Mutating a helical minibinder against a Nocardiopsis NUDIX hydrolase

A phenylalanine near the C-terminus stood out in this binding site, offering a broad aromatic face right beside a positively charged arginine. The target was a NUDIX hydrolase from an unclassified Nocardiopsis, and the binder was a 68-residue miniprotein that met it with three helices. All the complexes here were modelled, and the outcomes were predicted from those models rather than measured.

Target sequence: MSDPVIDLCVVLFREDGWVLLGERQNTGFQDGRYAIPGGGLEPGESVAQGAARELYEEVGVTVDPDTLHCAHVTHHRAPNGRTRIGFFFTAPEWEGTPVNREPHLCARLAWKDPDDLPENTIPFAADVIARIRAGERFSAHGWD

Starting binder: MKKKFDKNSSLEEFEELLVEFKDAKNSKEELEALEQIEEFIEARGKGESPKLNSILDTVKSMMKDIKK

Predicted starting complex, target first:
Amino acid sequence: MSDPVIDLCVVLFREDGWVLLGERQNTGFQDGRYAIPGGGLEPGESVAQGAARELYEEVGVTVDPDTLHCAHVTHHRAPNGRTRIGFFFTAPEWEGTPVNREPHLCARLAWKDPDDLPENTIPFAADVIARIRAGERFSAHGWD
Amino acid sequence: MKKKFDKNSSLEEFEELLVEFKDAKNSKEELEALEQIEEFIEARGKGESPKLNSILDTVKSMMKDIKK
């Protein structure tokens, strides 16, 4: 059995409670839908360091990895048995203003009301946001 | 019953610990599952599981947050 794939996200909540989402394009997966910005773990970094790195690479804002709060962990088992673990951090503060740094893979970044997310929000992303707001620390997906 | 792990402990055992975390009914059970995940990662060691070792500090931080 191989090591799980580790996905890393920082879920940015603005002071009014709105959440930062990015509309996917040209990725080949869920294009045209809003997702939480994020990416994969790279060798030699902690998951918090990787989440901060992905946030900067995609959104252009800087956080100190030591200040990140891991608010939610997901465990996904695909039909082929491949395991994914997602780490979803929140940040009490960040430096900079969000900017779309990957325009060929992301059509736009937008602040969205978590109580009225667009209908084209990826259901997995909407579920994670709701669970973070509810204080739930773990969810599993793809086990039915 | 407390499981004992070593550098040869399987990734299947790790996934069973994630199930315990998933099935936790309260903060005490969540903390117990995280403690076992921490022990698993430490027993495997960073040489055997560099990817799993990358989550260790976050596991510790989550345990600290639960205790608050």
């Amino acid at each position: 059995m191989s090591d799980p794939v580790i996905d890393l996200c920082v879920v940015l909540f603005r002071e009014d409670g709105w959440v930062l989402l990015g509309e996917r394009q040209n990725t080949g997966f869920q294009d045209g839908r809003y997702a939480i910005p994020g990416g994969g773990l790279e060798p030699g970094e902690s998951v918090a360091q990787g989440a901060a790195r992905e946030l900067y690479e995609e959104v252009g804002v800087t956080v100190d990895p030591d200040t990140l709060h891991c608010a939610h962990v997901t465990h996904h088992r695909a039909p082929n048995g491949r395991t994914r673990i997602g780490f979803f951090f929140t940040a009490p503060e960040w430096e900079g203003t969000p900017v779309n740094r990957e325009p060929h893979l992301c059509a736009r970044l937008a602040w969205k009301d978590p109580d009225d997310l667009p209908e084209n929000t990826i259901p997995f992303a909407a579920d994670v946001i709701a669970r973070i707001r509810a204080g739930e620390r773990f969810s599993a997906h793809g086990w039915d | 019953m407390k499981k004992k792990f070593d550098k040869n402990s399987s990734l299947e055992e790790f996934e069973e610990l994630l199930v315990e975390f998933k099935d936790a009914k309260n903060s005490k059970e969540e903390l117990e599952a995280l403690e076992q995940i921490e022990e698993f990662i430490e027993a495997r060691g960073k040489g055997e599981s560099p990817k799993l070792n990358s989550i260790l500090d976050t596991v510790k931080s989550m345990m600290k947050d639960i205790k608050k």

Each step mutated the best binder so far, the incumbent, and was compared with it. Mutations always refer to the binder.

Step 1 was L18I+K51M+L52Y. In helix 1, L18 had rested on target H75 and I85. In helix 3, K51 had touched target D3 and I6 and hydrogen-bonded to the backbone of P4, a residue L52 also contacted. The modelled interaction got much weaker. The binder shifted, I18 traded target I85 for F138, M51 lost the hydrogen bond, and Y52 only grazed the surface. Any of these changes could have contributed.

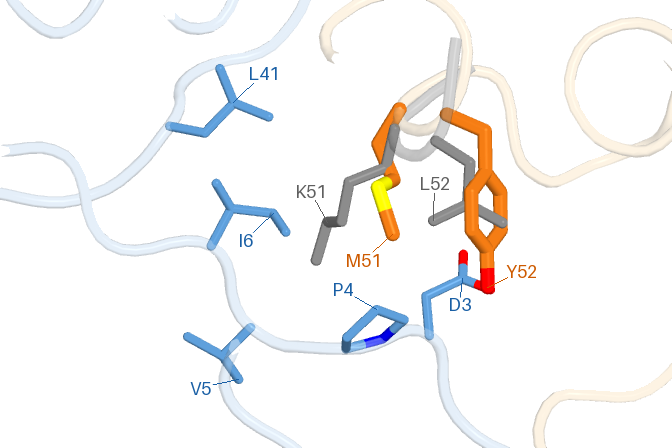
K51M and L52Y near target D3, P4 and I6, with old side chains in gray, new ones in orange and target residues in blue. The close-ups each come from a single predicted structure, whose polar contacts are dashed; the text goes by what most predictions agree on, which may be fewer bonds.

Step 2, E30A+S54E+D65E, changed three polar contacts. E30 in helix 2 had formed a salt bridge with target R137, while in helix 3, S54 had shared a backbone hydrogen bond with target V47 and D65 had bonded to target H69. The set was predicted to be very harmful. No reliable pose emerged, perhaps because the salt bridge was gone or the longer glutamates fitted poorly.

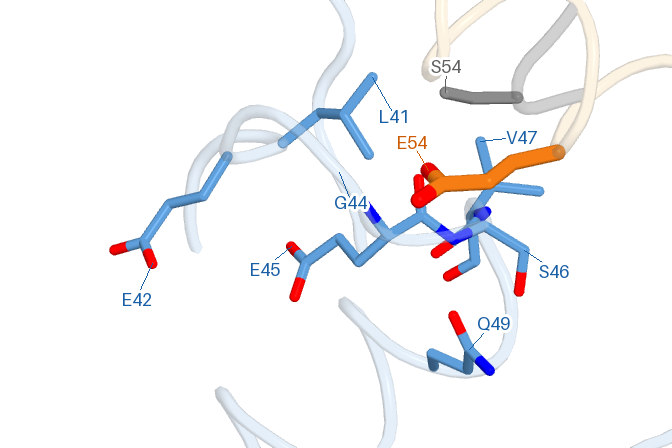
S54E, overlaid on the earlier pose, beside target L41, E45, S46 and V47.

Step 3 tried F21A, at a helix 1 position that had leaned on target F138. This variant was expected to be a stronger binder and became the incumbent. Alanine still touched target F138, binder L34 now reached that ring too, and binder K22 moved from it to target S139. Binder E15 also gained target H75. Removing the bulky ring probably let its neighbours settle more comfortably.

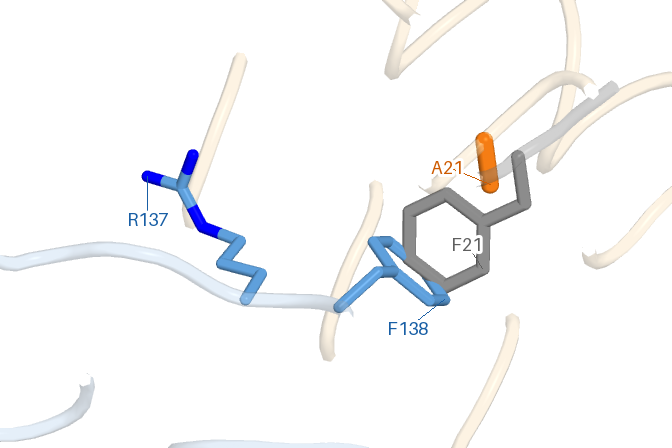
F21A beside target R137 and F138.

Step 4 was E15M+L18F+I55L. In helix 1, E15 had hydrogen-bonded to target T83 and L18 had covered target H75 and I85; in helix 3, I55 had sat on target V47 and F87. The combination was computed to be strongly unfavorable. All three replacements reached additional target residues, so more contact was no guarantee of a better fit. Methionine gave up the T83 hydrogen bond, which was one plausible cost.

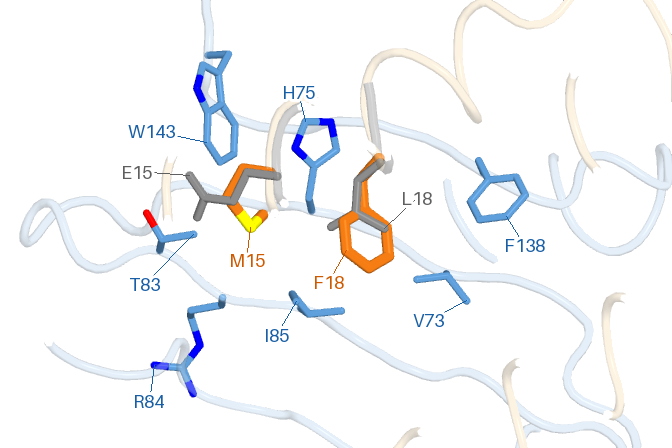
E15M and L18F among target V73, H75, T83, I85 and F138.

In step 5, E12L+E30L+L34N replaced a helix 1 contact with target M1 and the helix 2 contacts with target R137 and F138. A far weaker binder was predicted, and it could not be placed with confidence. Helix 2 now offered a hydrocarbon to the arginine and a polar amide to the aromatic ring, a likely mismatch in both places.

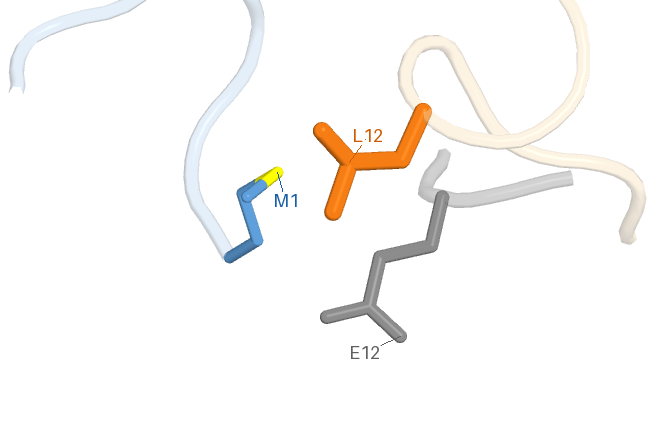
E12L, overlaid on the earlier pose, next to target M1.

Step 6 combined L18T+E30R+K51P. L18 had lain against target H75 and I85, E30 had paired with target R137, and K51 had bonded to the target P4 backbone. The modelled interaction weakened sharply, leaving no dependable pose. Repulsion between arginines, a smaller hydrophobic surface at 18 and a proline constraining helix 3 were all possible causes.

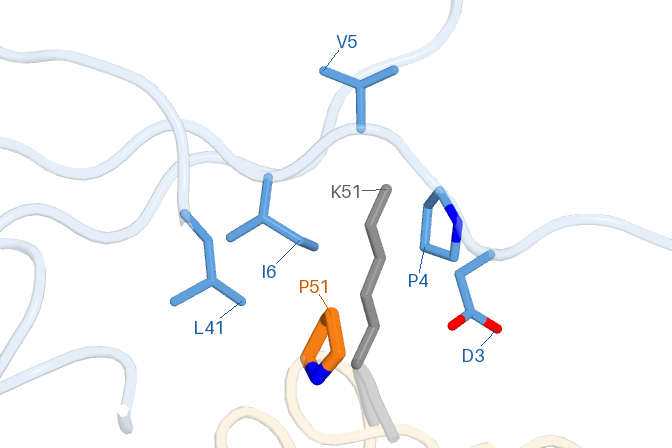
K51P near target D3, P4, I6 and L41.

Step 7, E15N+L18A+A21R, stayed within helix 1, where the old residues had together touched target H75, T83, I85 and F138. It was computed to be highly unfavorable. In a shifted pose, N15 hydrogen-bonded to target H75 and T83, but A18 left target I85, R21 hardly met target F138, and binder L34 lost that ring. The new polar contacts apparently could not repay the lost hydrophobic packing.

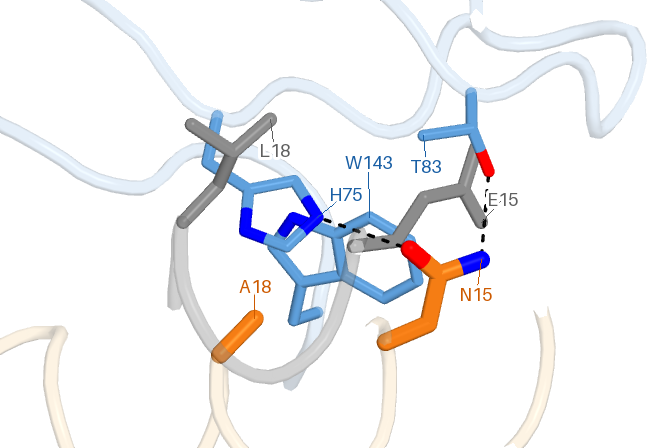
E15N and L18A near target H75, T83 and W143, with the old binder overlaid on the new pose.

Step 8 was F14S+L18I+L34A. Both F14 and L18 in helix 1 had contacted target I85, and L34 had contacted target F138. These mutations were predicted to do serious harm, and no convincing complex formed. Shrinking two hydrophobic side chains may have undermined the interface, the binder's own core, or both.

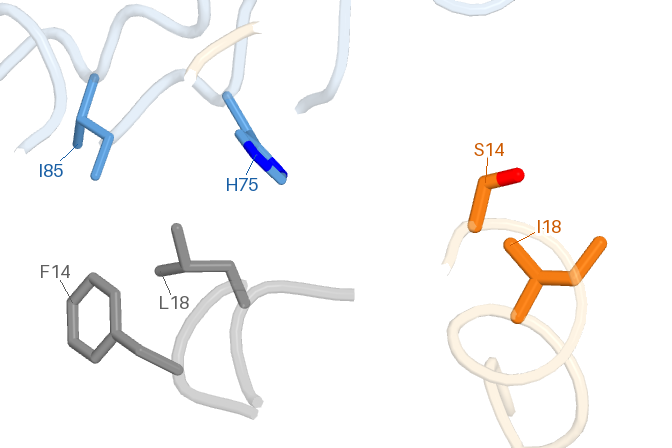
L18I and F14S, overlaid on the earlier pose, facing target H75 and I85.

Step 9 tested K51N alone. The lysine had touched target D3 and L41 and bonded to the P4 backbone. The swap was predicted to be harmless but no real gain, so the incumbent stayed. N51 kept those contacts, reached target I6 and added a hydrogen bond from its backbone to target D3. Lysine's length and charge therefore seemed dispensable.

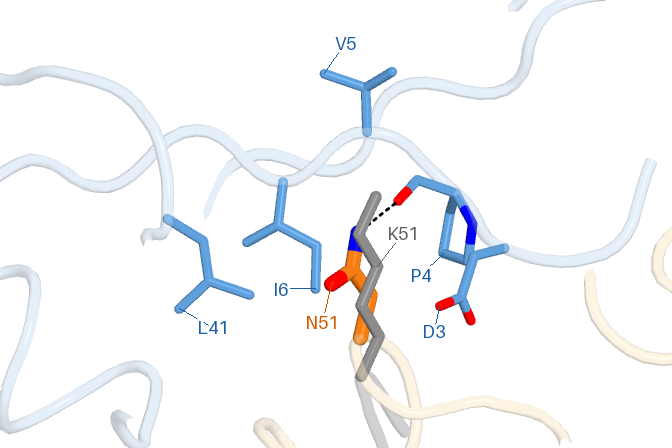
K51N beside target D3, P4, I6 and L41.

Step 10 brought L11F+E15K+M62S. L11 in helix 1 had touched target M1 and D3, E15 had met target H75 and T83, and M62 in helix 3 had spanned target C70, V73 and F138. The result was expected to be a much weaker binder, with no trustworthy pose. Serine would cover little of methionine's nonpolar patch, though the charge reversal at 15 or the ring at 11 could have mattered as much.

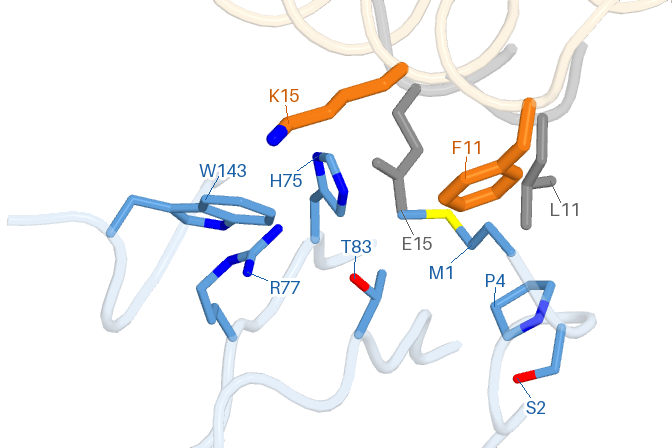
E15K and L11F, overlaid on the earlier pose, near target M1, P4, H75, R77 and T83.

Step 11 was L11M+E15D+K51N. L11 and K51 had lain along the target's N-terminal segment, and E15 had hydrogen-bonded to target T83. The modelled interaction got stronger, and all three mutations joined F21A in the incumbent. M11 lay on target S2, P4 and T83; D15 bonded to target H75 as well as T83 and touched W143; N51 again bonded to target D3 and P4. Since K51N alone had been neutral, the gain probably involved the flexible methionine, the shorter carboxylate, or both.

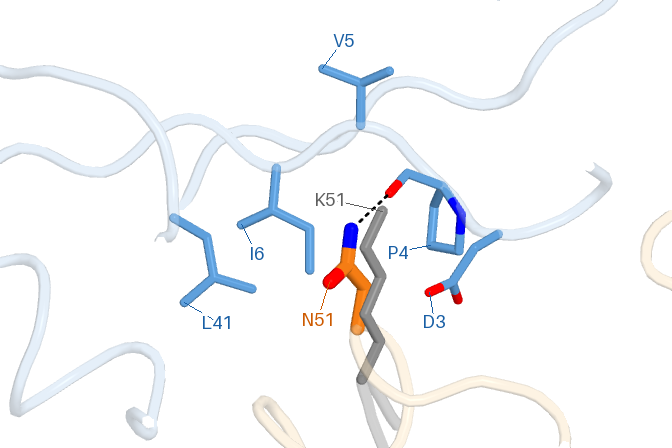
K51N with target D3, P4, V5, I6 and L41.

Step 12 tried K22L+S49F+I55L. K22 in helix 1 had stretched along target F138, S139 and A140, loop residue S49 had brushed target D3, and I55 had rested on target V47 and F87. The predicted effect was very harmful. L22 kept the same partners, F49 met target D3 and L55 added target I6, while binder N51 stopped packing against target P4. These modest changes did not explain so large a drop.

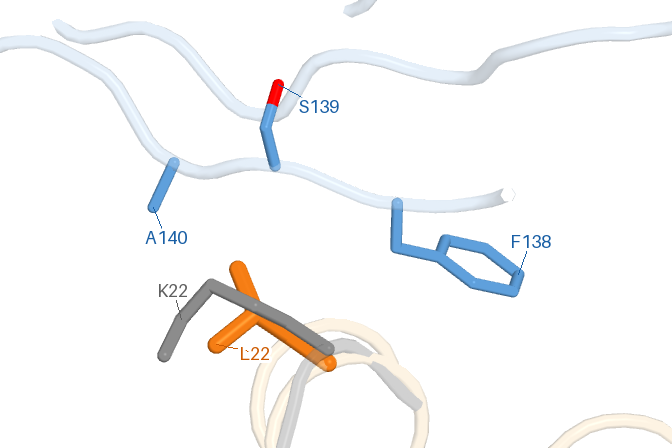
K22L along target F138, S139 and A140.

Step 13 was S54A. The serine had touched target L41 and S46 and bonded to the backbones of target E45 and V47. Predicted binding was essentially unchanged, and the incumbent kept its serine. Alanine lost the E45 bond but preserved the packing and the main-chain bond to V47, suggesting that the hydroxyl contributed little.

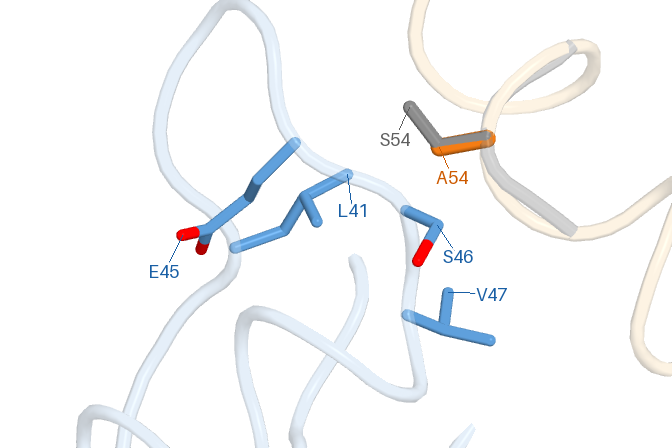
S54A beside target L41, E45, S46 and V47.

In step 14, S49A+L52V+I55M altered the light touch on target D3, the contact with target P4, and the packing on target V47 and F87, respectively. The modelled interaction became far weaker. M55 kept its partners and added target I6, but neither A49 nor V52 held a consistent contact. Binder N51 also lost its packing on target P4, and binder L34 left target F138. Valine may have been too short to reach the proline.

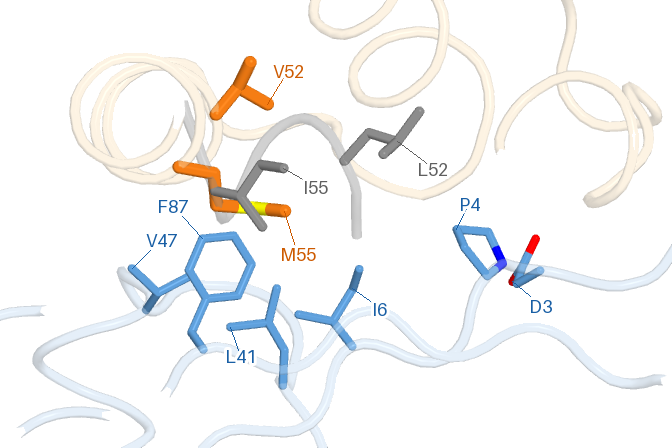
I55M and L52V near target P4, I6, V47 and F87.

Step 15 was V19F+E30D+L52N. V19 in helix 1 had just skimmed target H75 and W143, E30 had engaged target R137 and F138, and L52 had covered target P4. This was computed to be very unfavorable, and the binder's placement was uncertain. A shorter acid might have missed the arginine, and asparagine might have suited the proline poorly, but neither was tested alone.

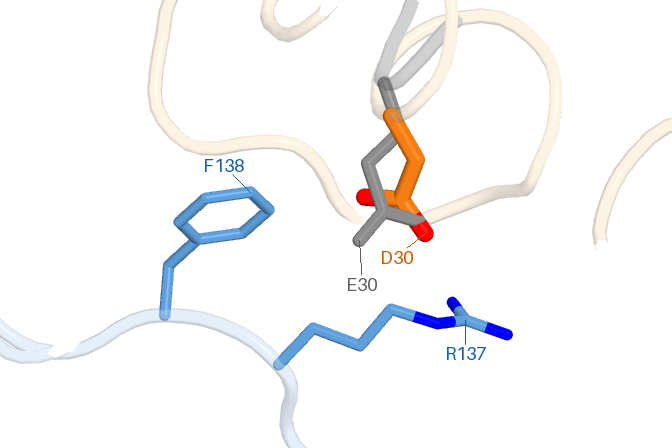
E30D, overlaid on the earlier pose, near target R137 and F138.

Step 16 introduced E30I+P50A+I66V. E30 and the helix 3 residue I66 had both contacted target R137, while P50, at the start of that helix, had grazed target D3. The variant was expected to be a weaker binder. I30 touched the arginine without a salt bridge, V66 scarcely reached it, and binder M11 and D15 lost target T83. A looser hold on R137 may have unsettled helix 1, despite some new contacts elsewhere.

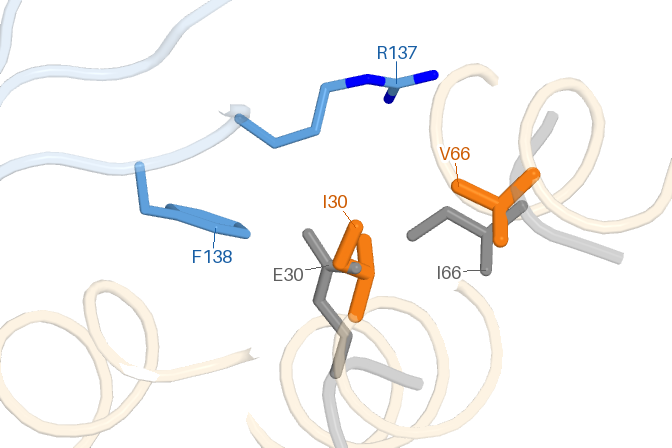
E30I and I66V around target R137 and F138.

Step 17, L18N+E30D+I55L, changed the leucine on target H75 and I85, the glutamate on target R137 and the isoleucine on target V47 and F87. Modelled binding weakened greatly, and no pose was secure enough to interpret. Asparagine probably suited the hydrophobic I85 poorly, although the other two mutations had also appeared in unfavorable sets.

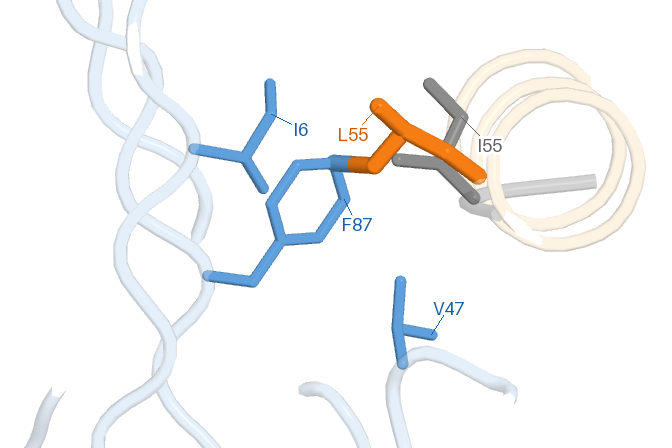
I55L near target I6, V47 and F87.

Step 18 was V19F+S49A+I55M. V19 had made only glancing contact with target H75 and W143, as had S49 with target D3, and I55 had sat on target V47 and F87. The trio was predicted to be helpful and was carried forward. F19 lay against target H75, A140 and W143, M55 against target I6, I85 and F87, and binder L18 gained target F138. A49 remained peripheral. Step 14 had shared S49A and I55M, so the different outcome pointed to the new ring filling space beside the tryptophan, the retention of L52, or both.

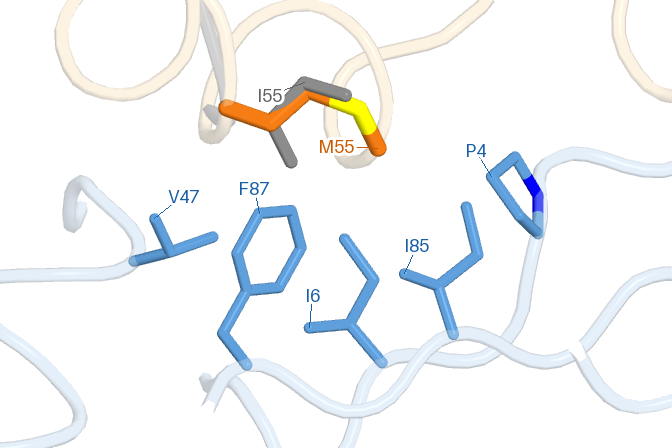
I55M among target I6, V47, I85 and F87.

Step 19 tested E30A alone, at the salt bridge to target R137. The modelled interaction got much weaker. Alanine made no lasting target contact, the pose moved, and binder M11 and D15 lost target T83, as in step 16. The glutamate therefore seemed to help position the whole binder.

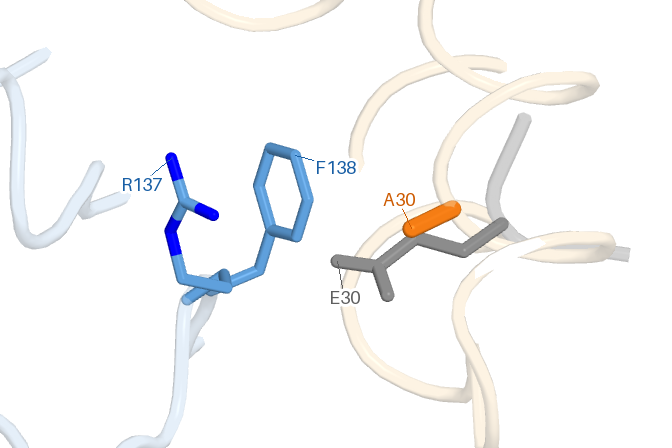
E30A beside target R137 and F138.

The best design was the incumbent from step 18, carrying L11M+E15D+V19F+F21A+S49A+K51N+I55M. It was expected to be a far stronger binder than the start, and its interface was modelled with confidence.

Final binder: MKKKFDKNSSMEEFDELLFEAKDAKNSKEELEALEQIEEFIEARGKGEAPNLNSMLDTVKSMMKDIKK

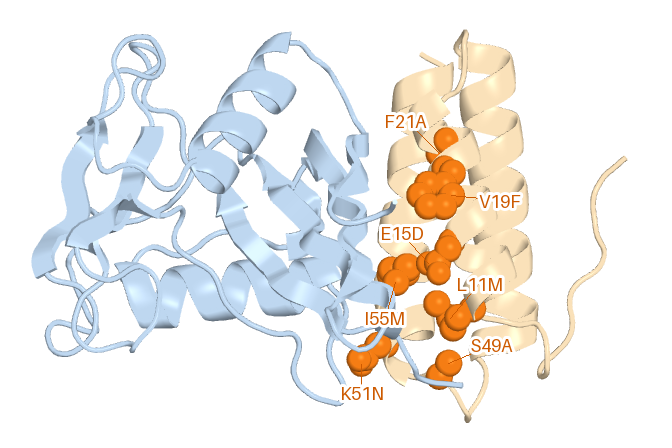
The final complex, with the target in pale blue, the binder in pale orange and side chains that differ from the start as orange spheres.

The clearest preferences came from single mutations. The predictions favored glutamate at binder position 30, opposite target R137, and alanine over phenylalanine at 21, opposite target F138. Every variant that replaced E30 fared worse, even those with aspartate. Position 51 accepted lysine or asparagine and position 54 serine or alanine, all of which kept hydrogen bonds to the target backbone.

The other preferences rested on grouped mutations and were less certain. In helix 1, the predictions favored aspartate at 15 for target H75 and T83, methionine at 11, hydrophobic F14 and L18 over target I85, and an aromatic ring at 19 beside target W143. Elsewhere they favored L34 on target F138, L52 on target P4, and methionines at 55 and 62 on the nonpolar strand surface. They argued against combinations that removed the acid at 15 or 30, replaced L18 or L52, put leucine at 55, or made 14, 34 or 62 small or polar.